Engineer: The target is a pyrin domain-containing protein from Durocryptodira: MSARDRLENVLEELEEMDFKKFKVKLNQAQPPSGCSNIPRGRLERADCLDVCSLMISYYLEMGAIQMAKQVLEDINQRDLAARLEGV

The starting binder is a nanobody, with both chains numbered sequentially: EVQLVESGGGLVQPGGSLTLSCAASGFTVSSYPMAWYRQAPGKKRELVAGIFVDGSTYYMDSVKGRFTISRDNAKNSVYLQMNSLRAEDTAVYYCATQKPVDVGGIREFDVLWGQGTLVTVSS

Computed backbone of the complex, before any changes:
Amino acid sequence: MSARDRLENVLEELEEMDFKKFKVKLNQAQPPSGCSNIPRGRLERADCLDVCSLMISYYLEMGAIQMAKQVLEDINQRDLAARLEGV
Amino acid sequence: EVQLVESGGGLVQPGGSLTLSCAASGFTVSSYPMAWYRQAPGKKRELVAGIFVDGSTYYMDSVKGRFTISRDNAKNSVYLQMNSLRAEDTAVYYCATQKPVDVGGIREFDVLWGQGTLVTVSS
Repeated sequence: MSARDRLENVLEELEEMDFKKFKVKLNQAQPPSGCSNIPRGRLERADCLDVCSLMISYYLEMGAIQMAKQVLEDINQRDLAARLEGV
Repeated sequence: EVQLVESGGGLVQPGGSLTLSCAASGFTVSSYPMAWYRQAPGKKRELVAGIFVDGSTYYMDSVKGRFTISRDNAKNSVYLQMNSLRAEDTAVYYCATQKPVDVGGIREFDVLWGQGTLVTVSS
């Protein structure tokens, strides 16, 4: 299972309110070194697959995994964050 | 004009070593995250290793301890040292980075890919 597939599966598990929290925290988070922040306007109407694509384009896949884990922890989704660790 | 050109692929026996090179032109490699991907026949392209601007690194679990990514700013290049190679490492290896683009005055990003270099691990 690719890192991209894992990211998609984890974000699909978020209920609607938690997904909204994820997008807010993602916009507010400090990006990986050398990467640009994803603007709020790009995230507001984005569904799960859109968010995954944005994260990969803005951070590359490795940065997307790192950021998703951090943001999931920040919104108290530690069980989902742990699923982005290697299995 | 931005480009990534991979080289160093070849045929190697199990347990052997290869060094892949990725030469960048049109941008400075130390300013962007850089990554190596691989794609085996009939499989999806997968992230293998990456290096962030601050020099921190990422490796997929199956290559940790065997592969090392590095960056040479003087040669504007990124390398993947592959040791203890296995048959499962057989793939086309791609170098990748972000490519900034402007869409209506708004900065966007695409992923820039090289053409790939074939690594075959076989007896």

Analyst: All structures and binding effects here are computed predictions, not experimental findings.

Engineer: Binder Val111, in CDR3, rests against target Leu60. What does Val111→Ala do?

Analyst: The modelled interaction gets weaker, and no reliable pose emerges. Alanine is probably too short to cover the leucine.

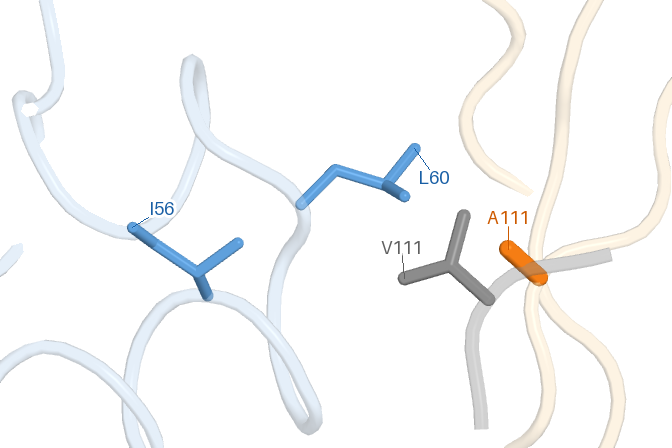
Val111→Ala near target Ile56 and Leu60, with the old side chain gray, the new one orange and target residues blue. Each close-up shows one of several predicted models, with close polar atoms joined by dashes; a bond that most other predictions lack is treated as absent in the text.

Engineer: Glu108 in CDR3 forms a salt bridge with target Arg42. What about Glu108→Tyr?

Analyst: The predicted effect is negative. The binder's placement becomes uncertain, plausibly because neutral tyrosine cannot balance arginine's charge.

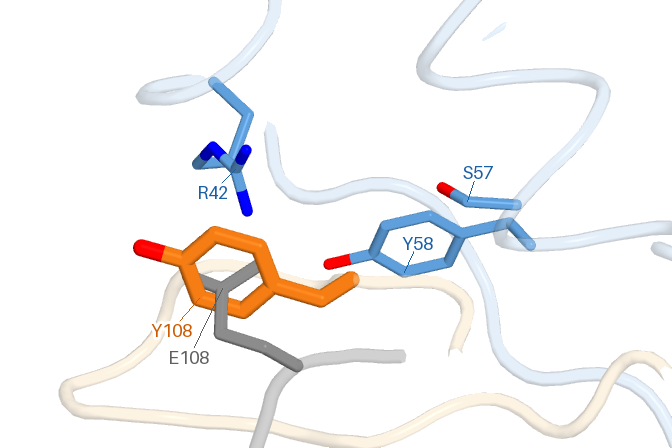
Glu108→Tyr overlaid on the parent pose, near target Arg42, Ser57 and Tyr58.

Engineer: And Ile51→Tyr, where the CDR2 isoleucine only grazes target Met62?

Analyst: The calculation strongly disfavors it and finds no dependable pose. So marginal a contact doesn't explain this; the ring may disturb the nanobody's own packing.

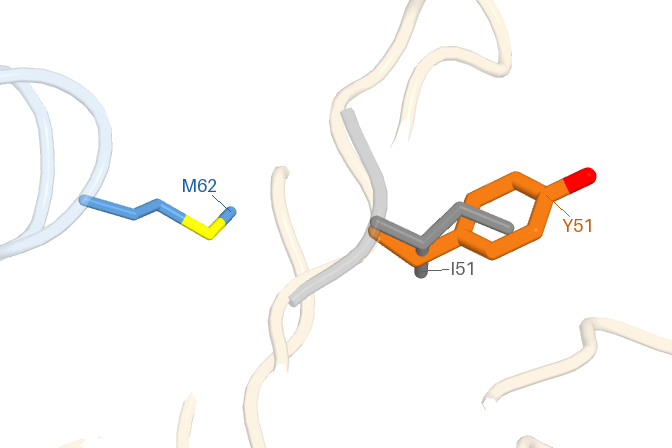
Ile51→Tyr overlaid on the parent pose, near target Met62.

Engineer: Binder Gly50 also brushes target Met62, while Glu108 pairs with target Arg42. How does Gly50→Met + Glu108→Tyr fare?

Analyst: The modelled interaction weakens, with no clear binding mode. Tyr108 is already unfavorable alone, so methionine's contribution is unclear.

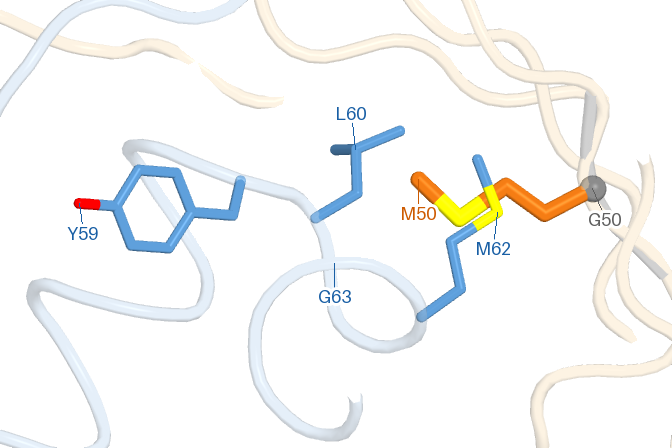
Gly50→Met overlaid on the parent pose, near target Leu60 and Met62.

Engineer: Asp54 in CDR2 lies against target Ser33 and hydrogen-bonds to it through its own backbone. What happens with Asp54→His?

Analyst: This mutant is disfavored by the calculation, and its pose is unresolved. Histidine could make the same backbone bond, so its bulk or the lost charge may unsettle the loop.

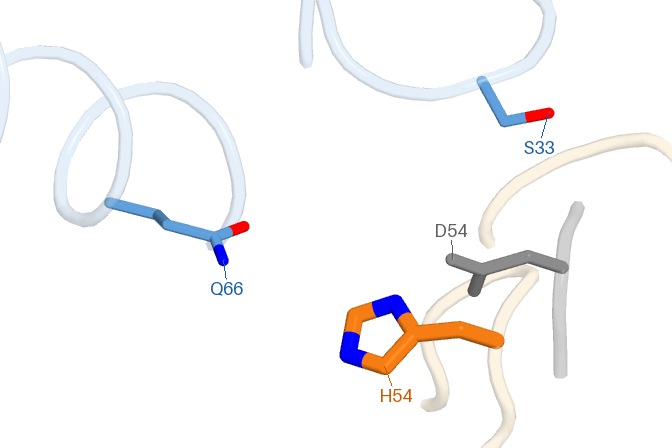
Asp54→His near target Ser33 and Gln66.

Engineer: Gln98 in CDR3 hydrogen-bonds to the target backbone at Ser57 and Tyr58 and touches target Leu60; binder Glu108 pairs with target Arg42. What about Gln98→Thr + Glu108→Asp?

Analyst: The modelled interaction gets stronger, and this becomes the parent sequence on which later mutants are built. Thr98 keeps the bond to target Ser57 and sits against target Tyr58 and Leu60, while Asp108 retains the salt bridge. Binder Ala35 now meets target Met62, though binder Phe52 and Val53 lose target Pro32 and Gly34, respectively. Shorter side chains may let CDR3 settle more snugly, but neither replacement can be credited alone.

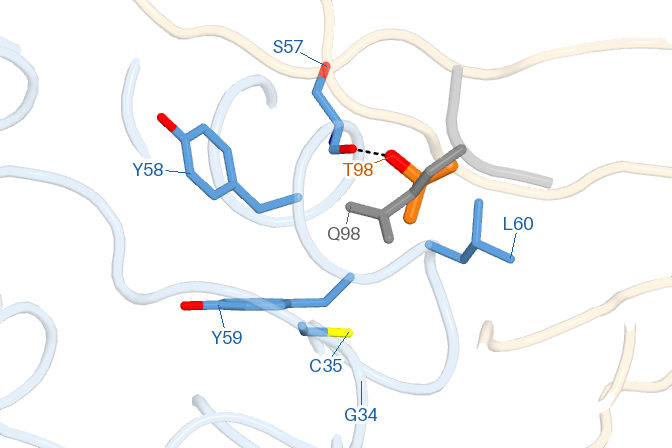
Gln98→Thr near target Ser57, Tyr58 and Leu60.

Engineer: Binder Thr97 hardly reaches target Leu60, and binder Phe109 leans on target Ser36 and Tyr58. What does Thr97→Phe + Phe109→Tyr give?

Analyst: A large negative predicted effect, without a trustworthy pose. A ring at 97 could crowd the base of CDR3, or the new hydroxyl at 109 could be costly to bury.

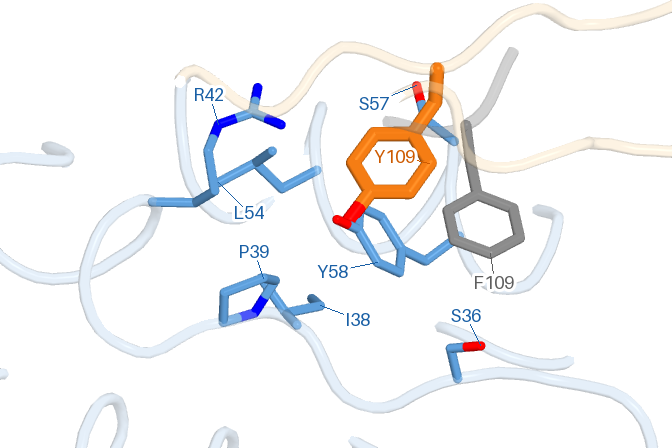
Phe109→Tyr overlaid on the parent pose, near target Ser36 and Tyr58.

Engineer: Pro33 in CDR1 contacts target Cys35 and Leu60, and binder Val111 shares that leucine. How about Pro33→Ile + Val111→Ile?

Analyst: The predicted effect is about neutral, so the parent sequence stays. Ile33 keeps proline's partners and adds target Tyr59 and Met62, while Ile111 still covers target Leu60. This patch seems to tolerate larger hydrophobic groups without rewarding the extra contact.

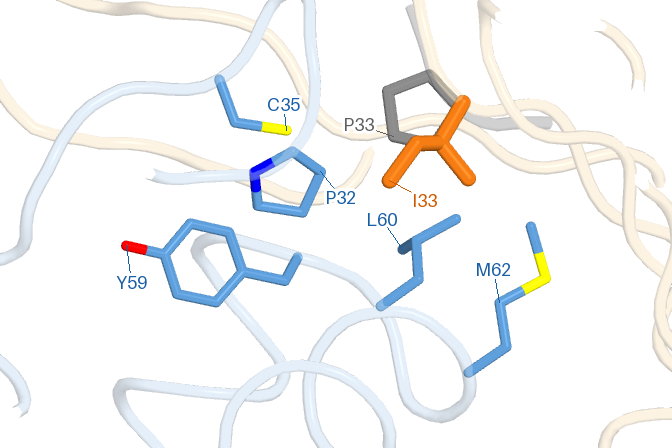
Pro33→Ile near target Cys35, Tyr59, Leu60 and Met62.

Engineer: Arg107 in CDR3 skims target Ser36, Arg42 and Tyr58, beside binder Asp108's salt bridge. What follows from Arg107→Leu + Asp108→Gly?

Analyst: The modelled interaction gets much weaker, and the binder docks differently. Leu107 makes a backbone-to-backbone hydrogen bond with target Gln30 and touches target Gln70 and Asp74; the Gly108 backbone bonds to that same Gln70. Losing the charge pair may release the loop, though the leucine could contribute too.

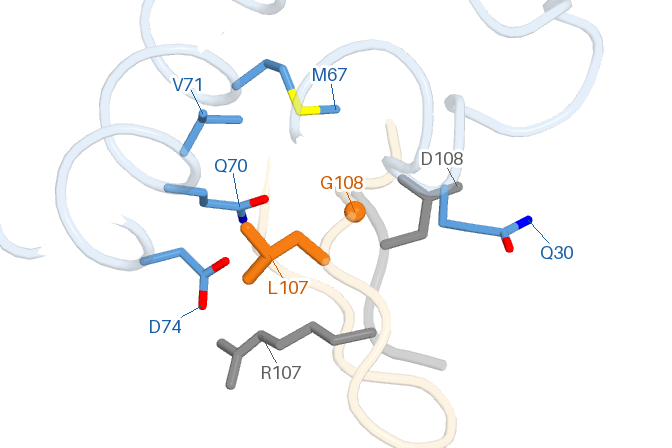
Arg107→Leu + Asp108→Gly near target Gln30, Gln70 and Asp74, with the parent overlaid on the mutant pose.

Engineer: Tyr32 in CDR1 makes only glancing contact with target Gly34. What does Tyr32→Ile do?

Analyst: It is favored by the calculation and joins Thr98 and Asp108 in the parent sequence. Ile32 touches the glycine just as lightly. Elsewhere, binder Tyr37 gains a hydrogen bond to the backbone of target Glu61, while binder Pro33 and Thr98 lose target Leu60. The benefit looks indirect, perhaps a small shift in how the binder sits.

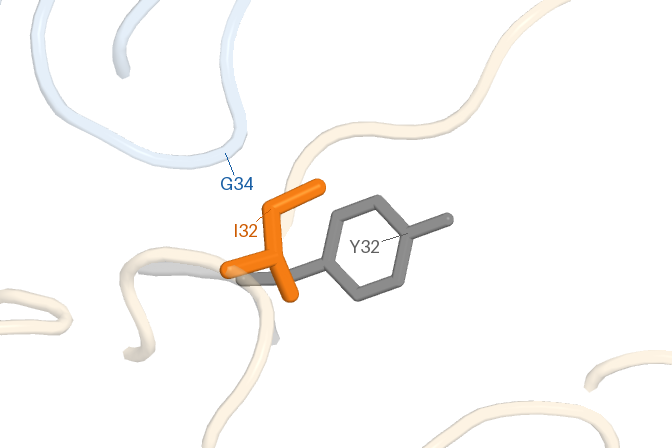
Tyr32→Ile near target Gly34.

Engineer: Binder Arg107 now just brushes target Tyr58, and Val111 still covers target Leu60. What about Arg107→Lys + Val111→Ser?

Analyst: The predicted effect is strongly negative, with no settled pose. Lysine preserves the charge, whereas serine puts a small polar group beside leucine. That suggests position 111, as the alanine mutant does, but the replacements aren't separated here.

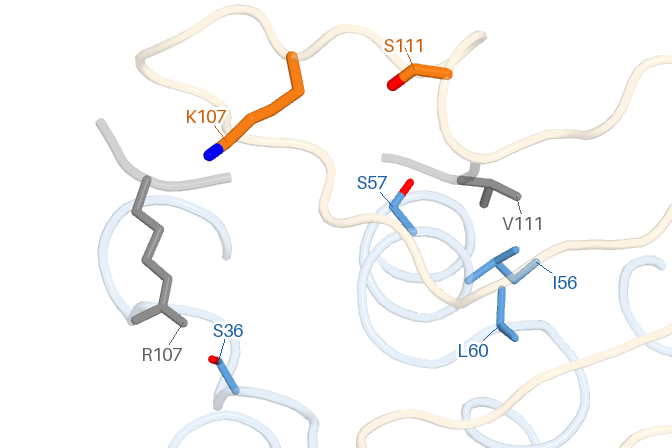
Arg107→Lys + Val111→Ser overlaid on the parent pose, near target Ser36 and Leu60.

Engineer: In CDR2, Gly50 grazes target Met62, and the binder's own Tyr58 lies against target Met62 and Val87. How does Gly50→Lys + Tyr58→Trp fare?

Analyst: It is heavily disfavored by the calculation and cannot be placed reliably. Both replacements add bulk around the methionine, and lysine may also bury an unpaired charge.

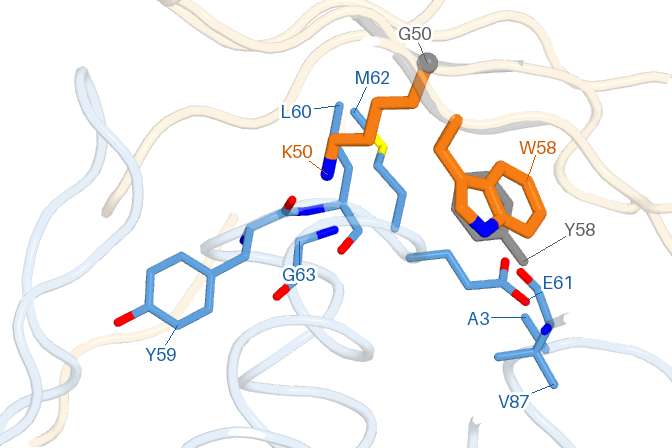
Gly50→Lys + Tyr58→Trp overlaid on the parent pose, near target Met62 and Val87.

Engineer: And Asp108→Pro, at the binder's salt bridge to target Arg42?

Analyst: The modelled interaction becomes far weaker, leaving the pose uncertain. Proline removes the charge and restricts the backbone, which probably distorts CDR3 as well.

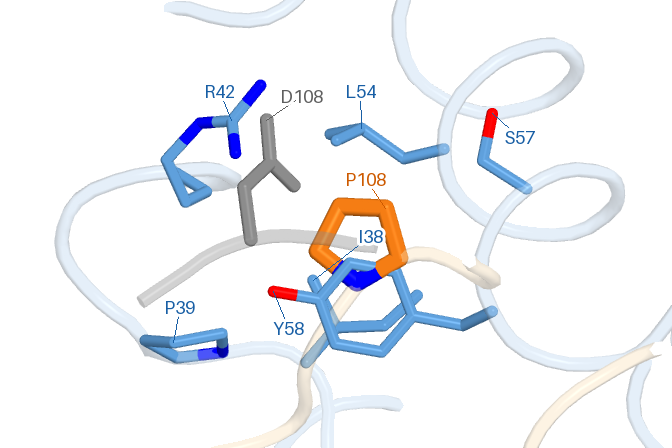
Asp108→Pro overlaid on the parent pose, near target Arg42 and Tyr58.

Engineer: Phe52 in CDR2 spans target Met62, Gly63 and Gln66. What happens with Phe52→Leu?

Analyst: The calculation disfavors it by a wide margin. Leu52 reaches only the methionine. Binder Pro33 regains target Leu60, but binder Ala35 loses target Met62, and binder Tyr37 loses its bond to target Glu61. A flat ring apparently covers this helix surface better than a branched chain.

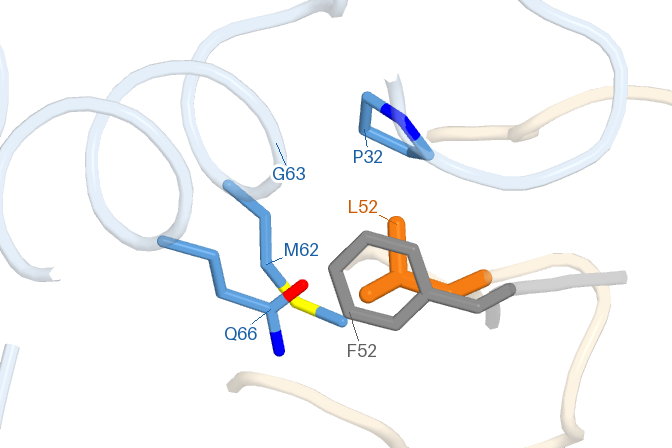
Phe52→Leu near target Met62, Gly63 and Gln66.

Engineer: Binder Tyr58 contacts target Met62 and Val87, while Val101 in CDR3 has no consistent partner. What about Tyr58→Leu + Val101→Leu?

Analyst: The modelled interaction gets much weaker. Leu58 keeps only the methionine, binder Met60 picks up target Val87, and Leu101 still lacks a steady contact. Losing the broad ring is the likelier cause, though Leu101 might alter its loop.

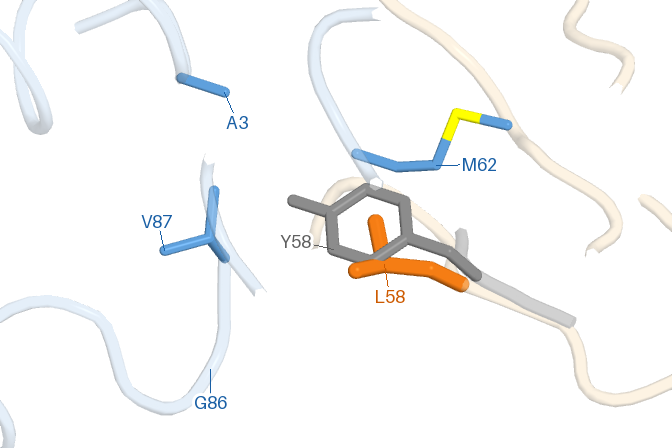
Tyr58→Leu near target Met62 and Val87.

Engineer: Binder Thr98 bonds to the backbone of target Ser57 and rests on target Tyr58. What does Thr98→Gly do?

Analyst: Its predicted effect is sharply negative, and no convincing pose remains. Glycine has no side chain for either contact and may also loosen CDR3.

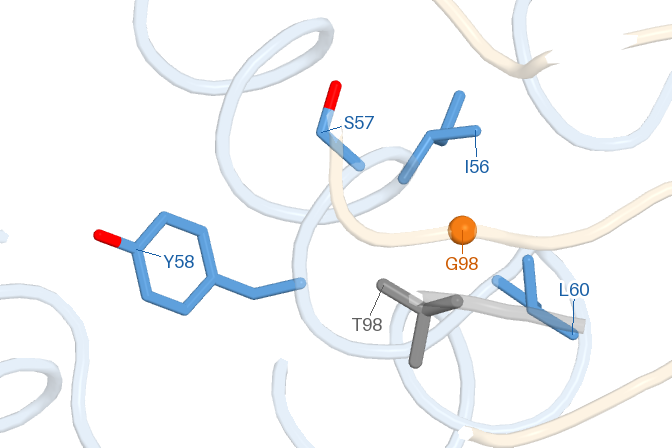
Thr98→Gly near target Ser57 and Tyr58.

Engineer: What about Asp108→Ser, replacing the binder's acidic partner for target Arg42?

Analyst: The modelled interaction weakens, and the pose changes. Ser108 hydrogen-bonds to the backbone of target Gln30 and Pro31, touches that glutamine, and bonds through its own backbone to target Gln70. These contacts apparently cannot make up for the salt bridge.

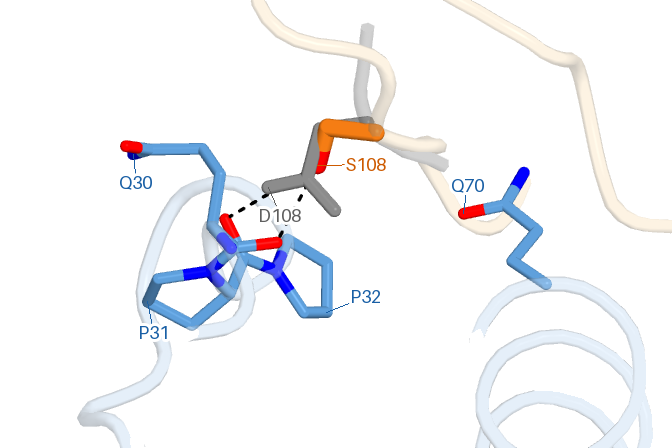
Asp108→Ser near target Gln30, Pro31 and Gln70, with the parent overlaid on the mutant pose.

Engineer: Which design comes out best overall?

Analyst: The one carrying Tyr32→Ile + Gln98→Thr + Glu108→Asp. The calculation strongly favors it over the start and models its interface with confidence: EVQLVESGGGLVQPGGSLTLSCAASGFTVSSIPMAWYRQAPGKKRELVAGIFVDGSTYYMDSVKGRFTISRDNAKNSVYLQMNSLRAEDTAVYYCATTKPVDVGGIRDFDVLWGQGTLVTVSS

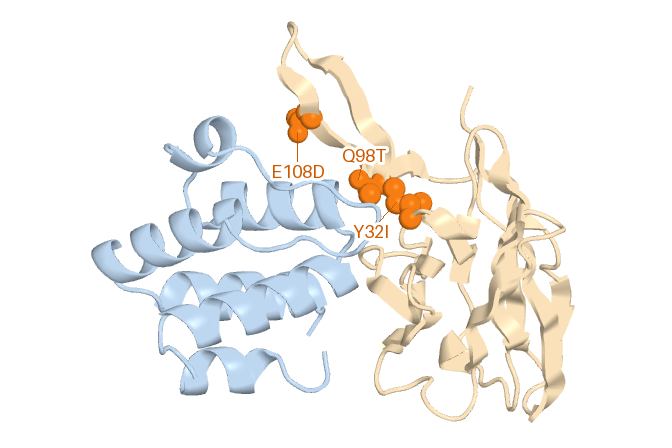
The final complex, with the target pale blue, the binder pale orange and side chains that differ from the start as orange spheres.

Engineer: What does this target want from a binder?

Analyst: In CDR3, the predictions favor an acidic residue at 108 facing target Arg42 and a hydrogen-bonding side chain at 98 for the backbone of target Ser57, best as aspartate and threonine together. They also favor a hydrophobic group larger than alanine at 111 against target Leu60, and keeping Phe109 against target Ser36 and Tyr58.

Around target Met62, they favor the binder's aromatic Phe52 and probably its Tyr58. Binder Ala35, Tyr37 and Leu47 complete that patch, though no mutant probes them. At the edge, isoleucine is preferred to tyrosine at binder position 32.

The predictions argue against removing the charge at binder position 108, stripping the side chain from 98, or introducing tyrosine at 51 or histidine at 54. Bulk at 50 or 97 also looks risky, although that evidence comes only from paired replacements.